The starting design is a 118-residue nanobody (VHH) modelled against a plasmid stabilization system protein from Alteromonadaceae, with its three CDR loops resting on a largely helical surface. All structures and binding effects described here are computed predictions, and experiments might show something different.

Target sequence: MPVYRLTNAADEDLEKIIRYGIRHFGESSAIEFYEGLLSVLNAITNSPDQYPFAFTAHEKFQKAVYESYAVFFVQKPEYIEITRVLRKENYNQLLD

Starting nanobody sequence: QVQLQESGGGLVQPGGSLRLSCIASGRTFLIRAMGWFRQVPGKERTFVSGIKWLSGATYYVNSVKGRFTISRDRAKNTVYLQMNSLKPEDTAVYYCAAQLYTTNTWYWGQGTQVTVSS

Co-folded model of the target and the binder:
């Protein structure tokens, strides 16, 4: 049964996004984003092959879109690894 | 803000097991992480184990790896510490701790005594 795990980078991405949401849009909006994100993460683990692939010079990975963000992940033998959660405008560090 | 209530401490023989629980109440929707610290009289409170609330990432001090397991139930705002293969050096007051996204301040429970003695 696949489960998901976040890398340290993805966890930091989420923390920054949530803190920003609380500060600028309020606790209610941040909670809604959090719950929507959890729903997307669970959907990835249930049907990972339905998500499009992307590449850097070094790695093959997949992408799921949630609002103005992309969730990047890699399938491992026993889990889904969530590698980054980035705004659509900030993909450059993952694409060549 | 956030209040924490521990339970599950007690007296147990070496090699035994205990399960600690901690229920958070108040503004719990902002919980970033929960965990456990312990304190022996005359010494500073030290980290035992923690879990990031969203990601579920877990952390352990080396002396408890393989023996202790932290877990959480987000629906119940509860964190658990399963303590197996207990040793006399695990004897301490165990404190539940929580950190919110809105501050760097830890919220503390009142502690629960764990005593491992033959």
């Amino acid at each position: 049964m696949p489960v998901y795990r976040l890398t340290n980078a993805a966890d930091e991405d989420l923390e920054k996004i949530i803190r920003y949401g609380i500060r600028h849009f309020g606790e209610s909006s941040a909670i809604e984003f959090y719950e929507g994100l959890l729903s997307v993460l669970n959907a990835i683990t249930n049907s990972p092959d339905q998500y499009p692939f992307a590449f850097t010079a070094h790695e093959k990975f997949q992408k799921a879109v949630y609002e103005s963000y992309a969730v990047f992940f890699v399938q491992k033998p026993e889990y889904i690894e969530i590698t980054r959660v980035l705004r659509k405008e900030n993909y450059n560090q993952l694409l060549d | 803000q956030v209040q924490l209530q521990e339970s599950g401490g007690g007296l147990v023989q070496p090699g035994g097991s205990l399960r600690l629980s901690c229920i958070a109440s108040g503004r719990t929707f902002l919980i970033r992480a929960m965990g456990w610290f312990r304190q022996v009289p005359g010494k500073e409170r030290t980290f035992v184990s923690g879990i990031k609330w969203l990601s579920g990432a877990t952390y352990y001090v080396n002396s408890v790896k393989g023996r202790f397991t932290i877990s959480r139930d987000r629906a119940k705002n509860t964190v658990y510490l399963q303590m197996n293969s207990l040793k006399p050096e695990d004897t301490a007051v165990y404190y539940c701790a929580a950190q919110l996204y809105t501050t760097n301040t830890w919220y503390w429970g009142q502690g629960t005594q764990v005593t491992v003695s033959s």

Residues are numbered sequentially along each chain, not by an antibody scheme. In CDR1, binder R27 forms a salt bridge with target E27, binder L30 lies against the same glutamate, and binder F29 rests on target I31. Binder R32 pairs with target E15 but also sits near the positive charge of target R19. In CDR2, binder K52 and S55 meet target D11, while binder L54 contacts target L14 and L38. In CDR3, binder Y101 and T102 cover target E15, I18, R19 and I22.

Each design edits the template, meaning the best nanobody so far, and is compared with it.

## Design 1: L54A and Y101F

Together, L54A and Y101F rank worse than the starting design. In the template, binder L54 contacts target L14 and L38, and binder Y101 lies across target E15 and I18. The edited nanobody cannot be placed reliably, so its contacts are unknown. The loss of the leucine's bulk, the tyrosine's hydroxyl or both could be responsible.

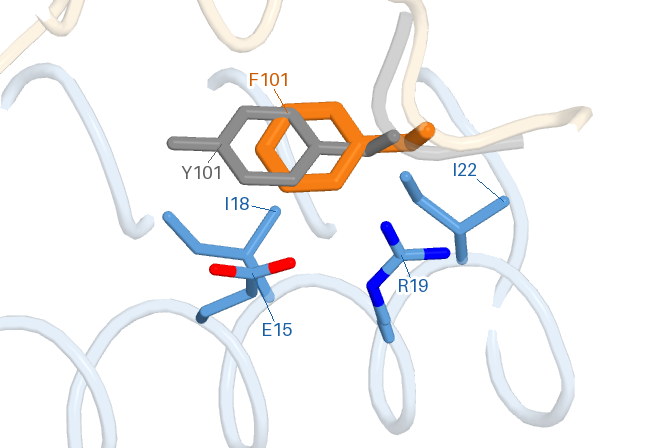
Y101F overlaid on the template's pose near target E15, I18 and R19, with the old side chain in gray, the new one in orange and target residues in blue. These views use one predicted model apiece and draw its polar contacts as dashes; a bond that most other predictions lack is treated as absent in the text.

## Design 2: S55Y

S55Y is expected to reduce affinity. The binder's small serine fits against target D11, whereas the tyrosine version finds no well-defined binding position. A plausible reading is that there is too little room here for an aromatic ring.

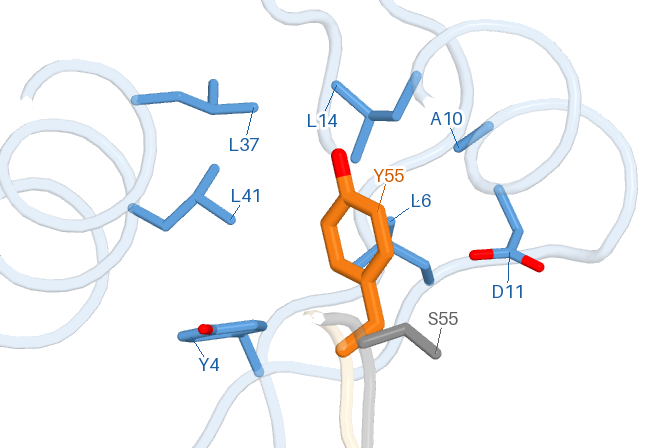
S55Y superimposed on the template's pose, with target L6, A10, D11 and L14.

## Design 3: L54K

With L54K, computed binding goes down. Binder L54 sits against two target leucines, L14 and L38, which offer nothing to compensate a positive charge. That mismatch may explain the result, although the lysine design gives no trustworthy complex to inspect.

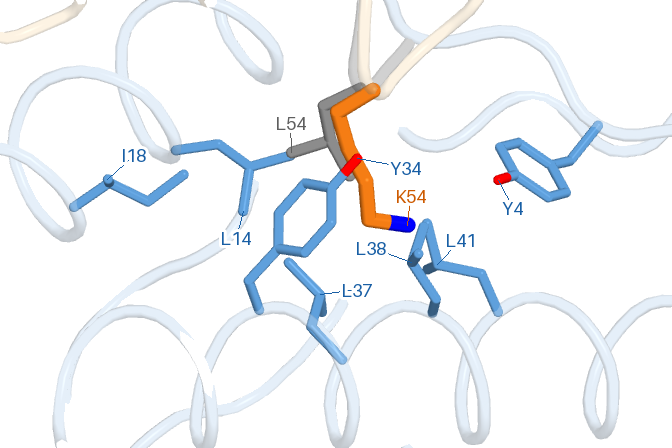
L54K laid onto the template's pose among target L14, Y34, L37 and L38.

## Design 4: L30Y and K52Y

The predicted effect of L30Y with K52Y is negative. Before the edits, binder L30 touches target E27 and binder K52 forms a salt bridge with target D11; afterwards, the docking is uncertain. Tyrosine cannot preserve the charge pair, and both positions gain bulk, but the two contributions cannot be separated.

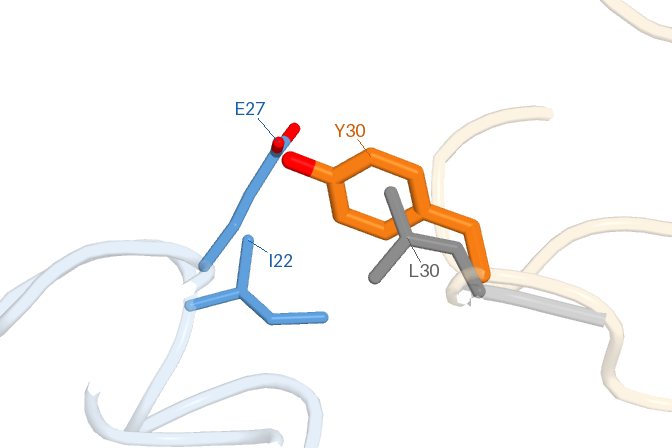
L30Y overlaid on the template's pose beside target I22 and E27.

## Design 5: R32I and L54I

Combining R32I with L54I is predicted to be harmful. The first edit removes the charge that pairs with target E15. The second moves a side-chain branch closer to the backbone, reshaping the surface offered to target L14 and L38. No dependable arrangement emerges, and either change could contribute.

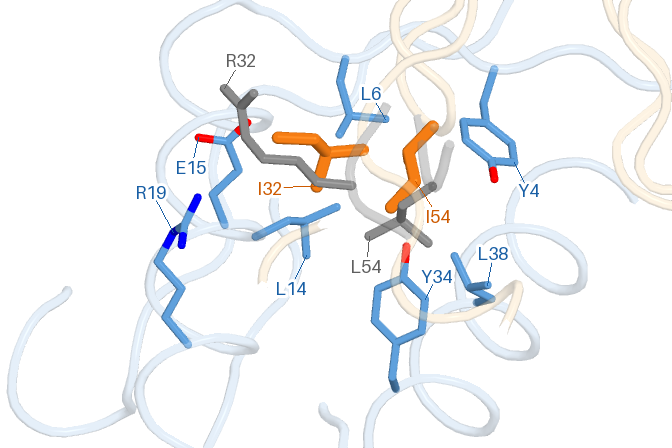
L54I and R32I with target L14, E15, R19 and L38.

## Design 6: R32H

R32H ranks worse than the template. Histidine is shorter than arginine and mostly uncharged at neutral pH, making it a poor salt-bridge partner for target E15. Its contacts are unresolved, but losing that pairing probably outweighs any relief from repulsion by target R19.

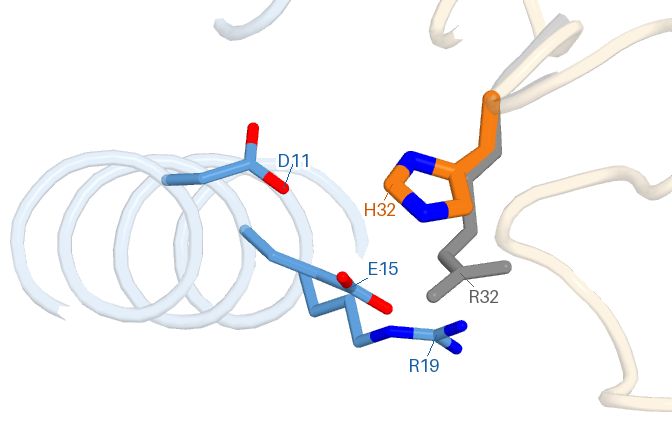
R32H superimposed on the template's pose near target D11, E15 and R19.

## Design 7: L30I

L30I is predicted to be harmless, ranking about level with the template. Where the leucine touches target E27, the isoleucine lies against target A30, I31 and Y34, a more hydrophobic setting. Binder R74 also gains contact with target Y4, but binder R27 loses its salt bridge to target E27. These changes may offset one another, and the edit is not carried forward.

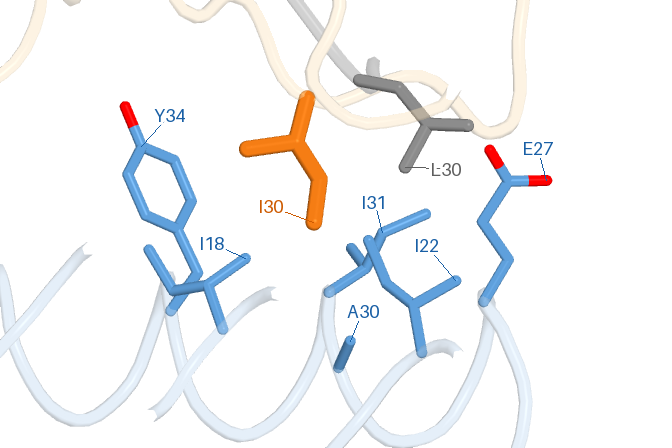
L30I with target E27, A30, I31 and Y34.

## Design 8: L54I and T103E

Computed binding goes down when L54I is paired with T103E. Binder L54 contacts target L14 and L38 in the template, while binder T103 has no consistent partner. The new design has no reliable placement, so contacts cannot say what the added negative charge does. Both designs containing L54I rank worse, but neither tests it alone.

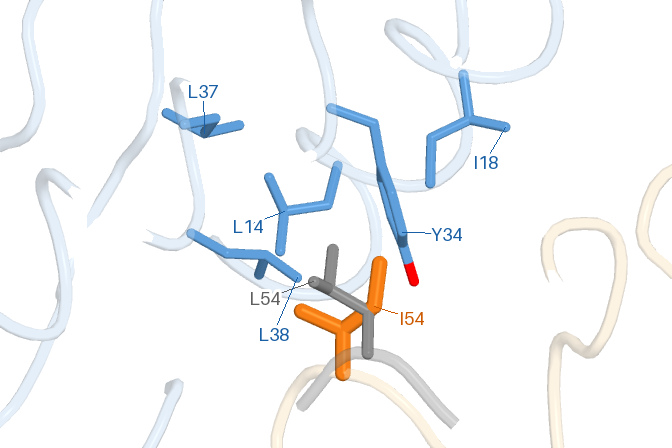
L54I among target L14, I18, Y34, L37 and L38.

## Design 9: Y101F

On its own, Y101F is expected to reduce affinity. Binder Y101 rests on target E15 and I18, and its backbone hydrogen bonds to target R19. Phenylalanine could in principle do all of this, yet the complex becomes poorly defined. The result suggests that the hydroxyl matters, although the template's contacts do not show why.

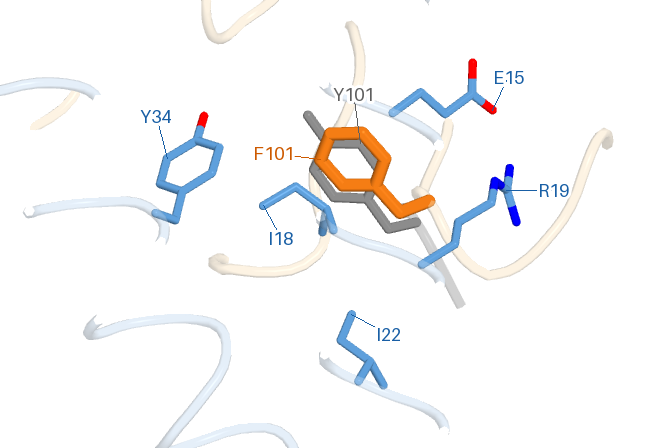
Y101F with target E15, I18, R19 and Y34.

## Design 10: R32W

For R32W, the predicted effect is negative. A flexible, charged side chain that pairs with target E15 becomes a bulky neutral ring system, and the nanobody no longer settles into a clear position. As with histidine, the likely problem is the missing positive charge.

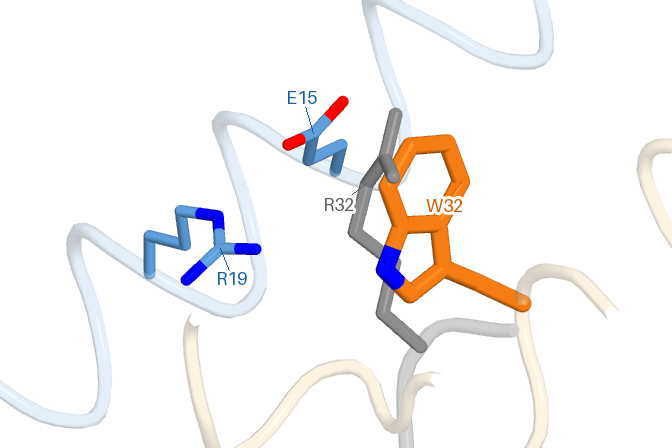
R32W beside target E15 and R19.

## Design 11: F29L

F29L is expected to enhance affinity, and this design becomes the template. The phenylalanine rests on target I31, whereas the leucine lies against target E35, one helical turn further along. Elsewhere, binder Y101 gains a hydrogen bond to target D11, and binder N104 gains one to target R19.

CDR2 changes partners too. Binder L54 leaves target L14 and now contacts target L6, while binder K52 only grazes target D11. The smaller side chain at position 29 seems to let the nanobody reseat, so the benefit may arise partly away from the edit.

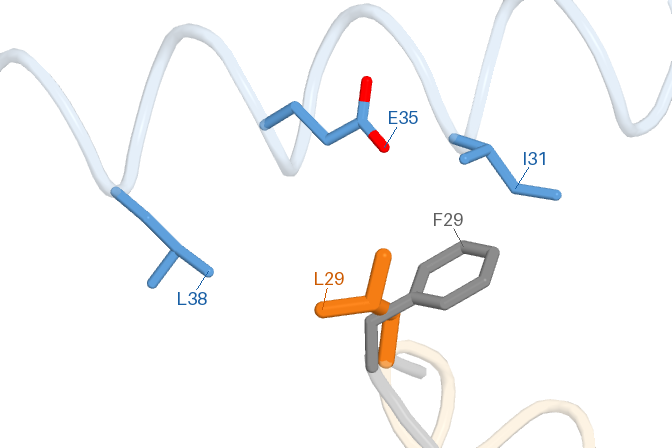
F29L with the old binder laid onto the new pose, near target I31, E35 and L38.

## Design 12: T103R and N104Q

The design carrying T103R and N104Q ranks far worse than the new template. Both positions are near target R19, which binder T103 brushes and binder N104 engages through a hydrogen bond. Arginine would bring a like charge close to it, and glutamine would extend the amide by one carbon. Either could disturb the site, but the modelled complex is too uncertain to tell.

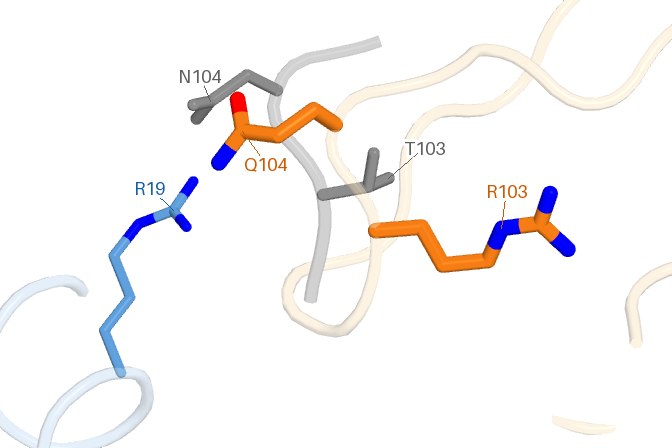
N104Q and T103R beside target R19.

## Design 13: L54V and Y101R

L54V with Y101R is predicted to be very harmful. In the template, binder L54 contacts target L6, and binder Y101 hydrogen bonds to target D11 while lying against target E15, I18 and Y34. No credible binding position remains after the edits. Valine has less reach than leucine, and arginine may be unable to replace the ring's packing despite the acidic neighbors.

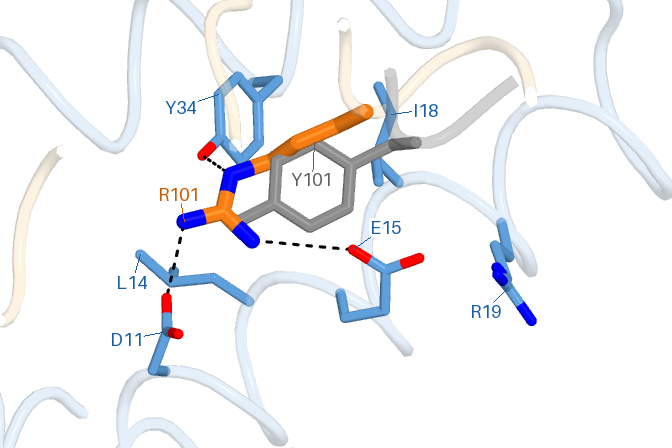
Y101R among target D11, E15, I18, R19 and Y34.

## Design 14: K52G and S55V

With K52G and S55V, computed binding goes up sharply, and both edits join F29L in the template. Binder K52 has only a glancing contact with target D11 by this stage, so little appears to be lost with glycine, which has no steady partner. Binder S55 skims target R5, L6, N8 and D11, whereas valine settles against L6 and D11.

Other contacts appear as well: binder L29 reaches target L38, binder L30 meets target I18, and binder R32 adds a salt bridge to target D11. Valine plausibly suits the nonpolar target L6, and removing the lysine may open D11 to the arginine. Neither edit is tested alone, so the gain belongs to the pair.

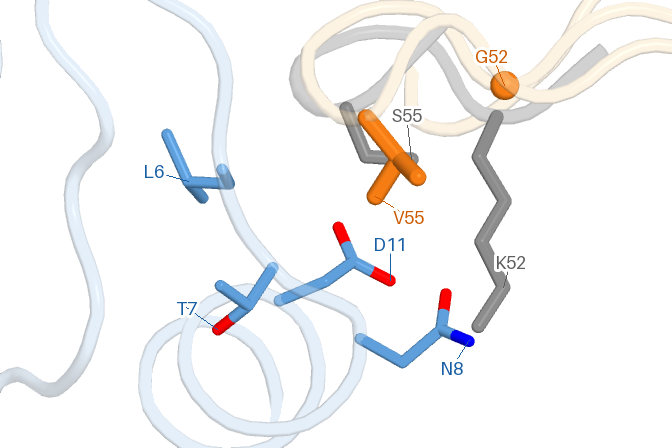
S55V and K52G with target L6, T7, N8 and D11.

## Design 15: V55I

V55I is expected to reduce affinity greatly. Binder V55 fits against target L6 and D11, and adding a single carbon leaves the nanobody without a convincing placement. Together with the earlier tyrosine result, this suggests a tight limit on size at position 55.

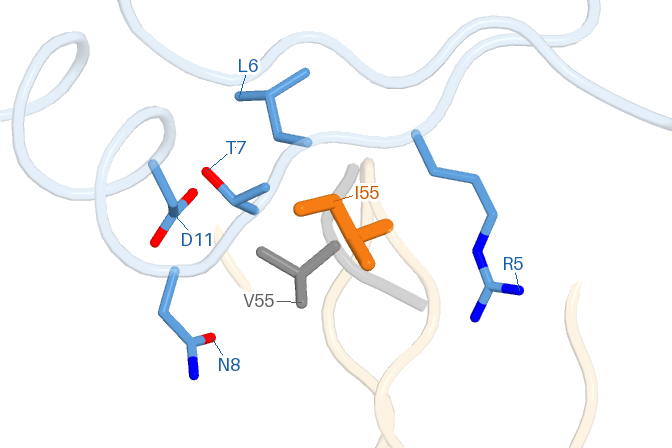
V55I overlaid on the template's pose near target R5, L6, N8 and D11.

## Design 16: V55G and T103S

The predicted effect of V55G with T103S is strongly negative. Glycine removes the side chain that contacts target L6 and D11, while serine trims a residue that only brushes target R19. The missing valine is the more likely cause, but the edits are not separated and the new contacts cannot be established.

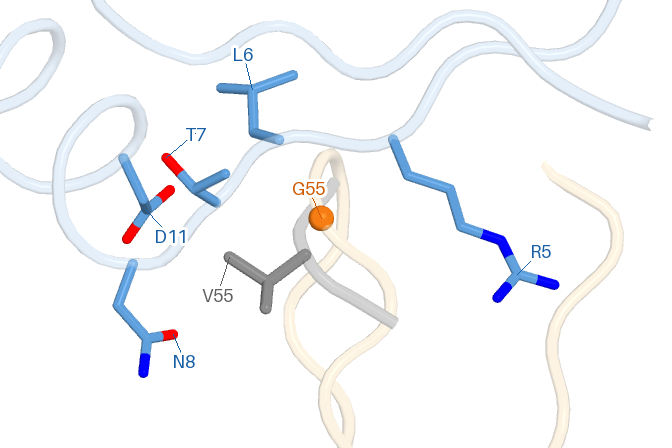
V55G with target R5, L6, T7, N8 and D11.

## Design 17: R27K and R32I

R27K plus R32I ranks far worse. Binder R27 pairs with target E27, and binder R32 now bridges both target D11 and E15. Lysine keeps the charge at position 27, but isoleucine can make neither salt bridge at position 32. The docking is unresolved and R27K may contribute, though the result fits the other designs that remove this charge.

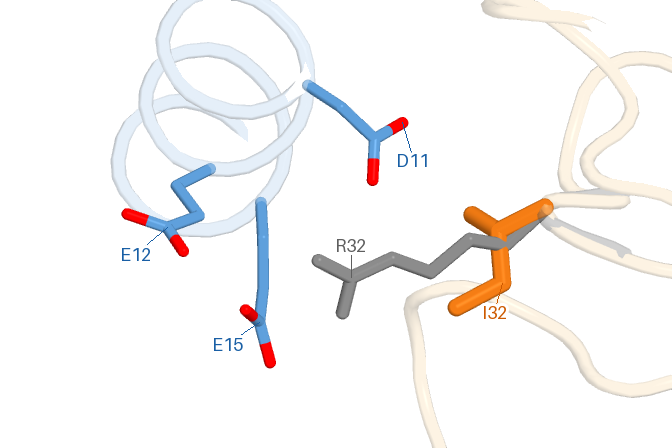
R32I superimposed on the template's pose near target D11, E12 and E15.

## Design 18: L29T and R32K

L29T with R32K ranks better, and both edits are kept. Binder T29 retains the leucine's contacts with target E35 and L38, adds a hydrogen bond to E35, and makes another through its backbone to target Y34. Binder K32 keeps the packing and salt bridge with target E15 but gives up the bridge to target D11.

Binder T102 gains contact with target I18 as binder L30 loses it, and binder Y101 loses contact with target L14. Threonine's hydroxyl and methyl groups may suit its mixed polar and nonpolar surroundings while lysine preserves the charge, but their separate effects are unknown.

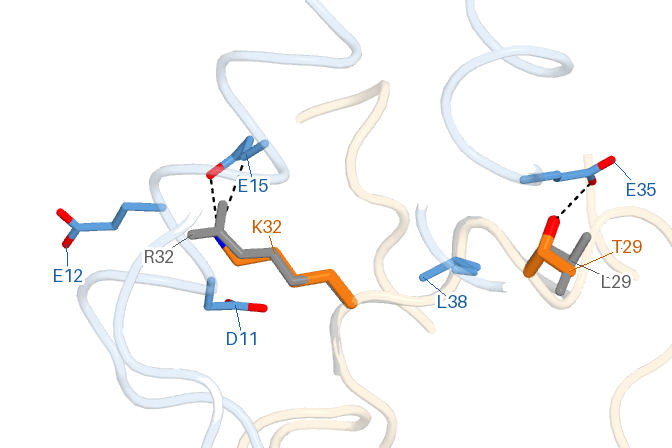
L29T and R32K with target D11, E15, E35 and L38.

## The resulting design and the target's preferences

The best design overall is design 18, which ranks far better than the start. It carries F29T (by way of leucine), R32K, K52G and S55V, and its interface is predicted with confidence.

Final nanobody sequence: QVQLQESGGGLVQPGGSLRLSCIASGRTTLIKAMGWFRQVPGKERTFVSGIGWLVGATYYVNSVKGRFTISRDRAKNTVYLQMNSLKPEDTAVYYCAAQLYTTNTWYWGQGTQVTVSS

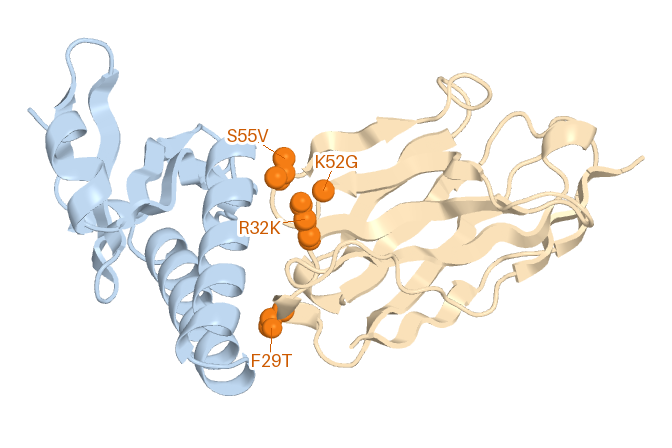
The whole final complex, with the target in pale blue, the binder in pale orange and side chains that differ from the start as orange spheres.

In CDR1, the predictions favor a compact residue at binder position 29, with threonine able both to hydrogen bond to target E35 and to touch target L38. Binder L30 supplies an aliphatic side chain against target I31 and Y34, and binder R27 also rests on I31. At binder position 32, they favor a positive charge facing target E15, from lysine or arginine.

In CDR2, the favored combination is glycine at 52, leucine at 54 and valine at 55. Binder L54 lies against target Y4 and L6 and forms a main-chain hydrogen bond with L6, while binder V55 fits against target L6 and D11. The binder's framework R74 also engages target Y4. Binder R72 remains near the like charge of target R5, with an effect that is untested.

In CDR3, the predictions favor tyrosine at 101, which hydrogen bonds to target D11 and packs against target D11, E15 and Y34. Binder T102 covers target I18 and I22, and target R19 is met by hydrogen bonds from the neutral binder N104 and the backbones of binder Y101 and T103.

The predictions argue against removing the binder's charge at 32, placing lysine at 54, going larger than valine at 55 or dropping the hydroxyl at 101. Other replacements of L54, glycine at 55 and a charge of either sign at 103 also appear unfavorable, though that evidence comes only from paired edits.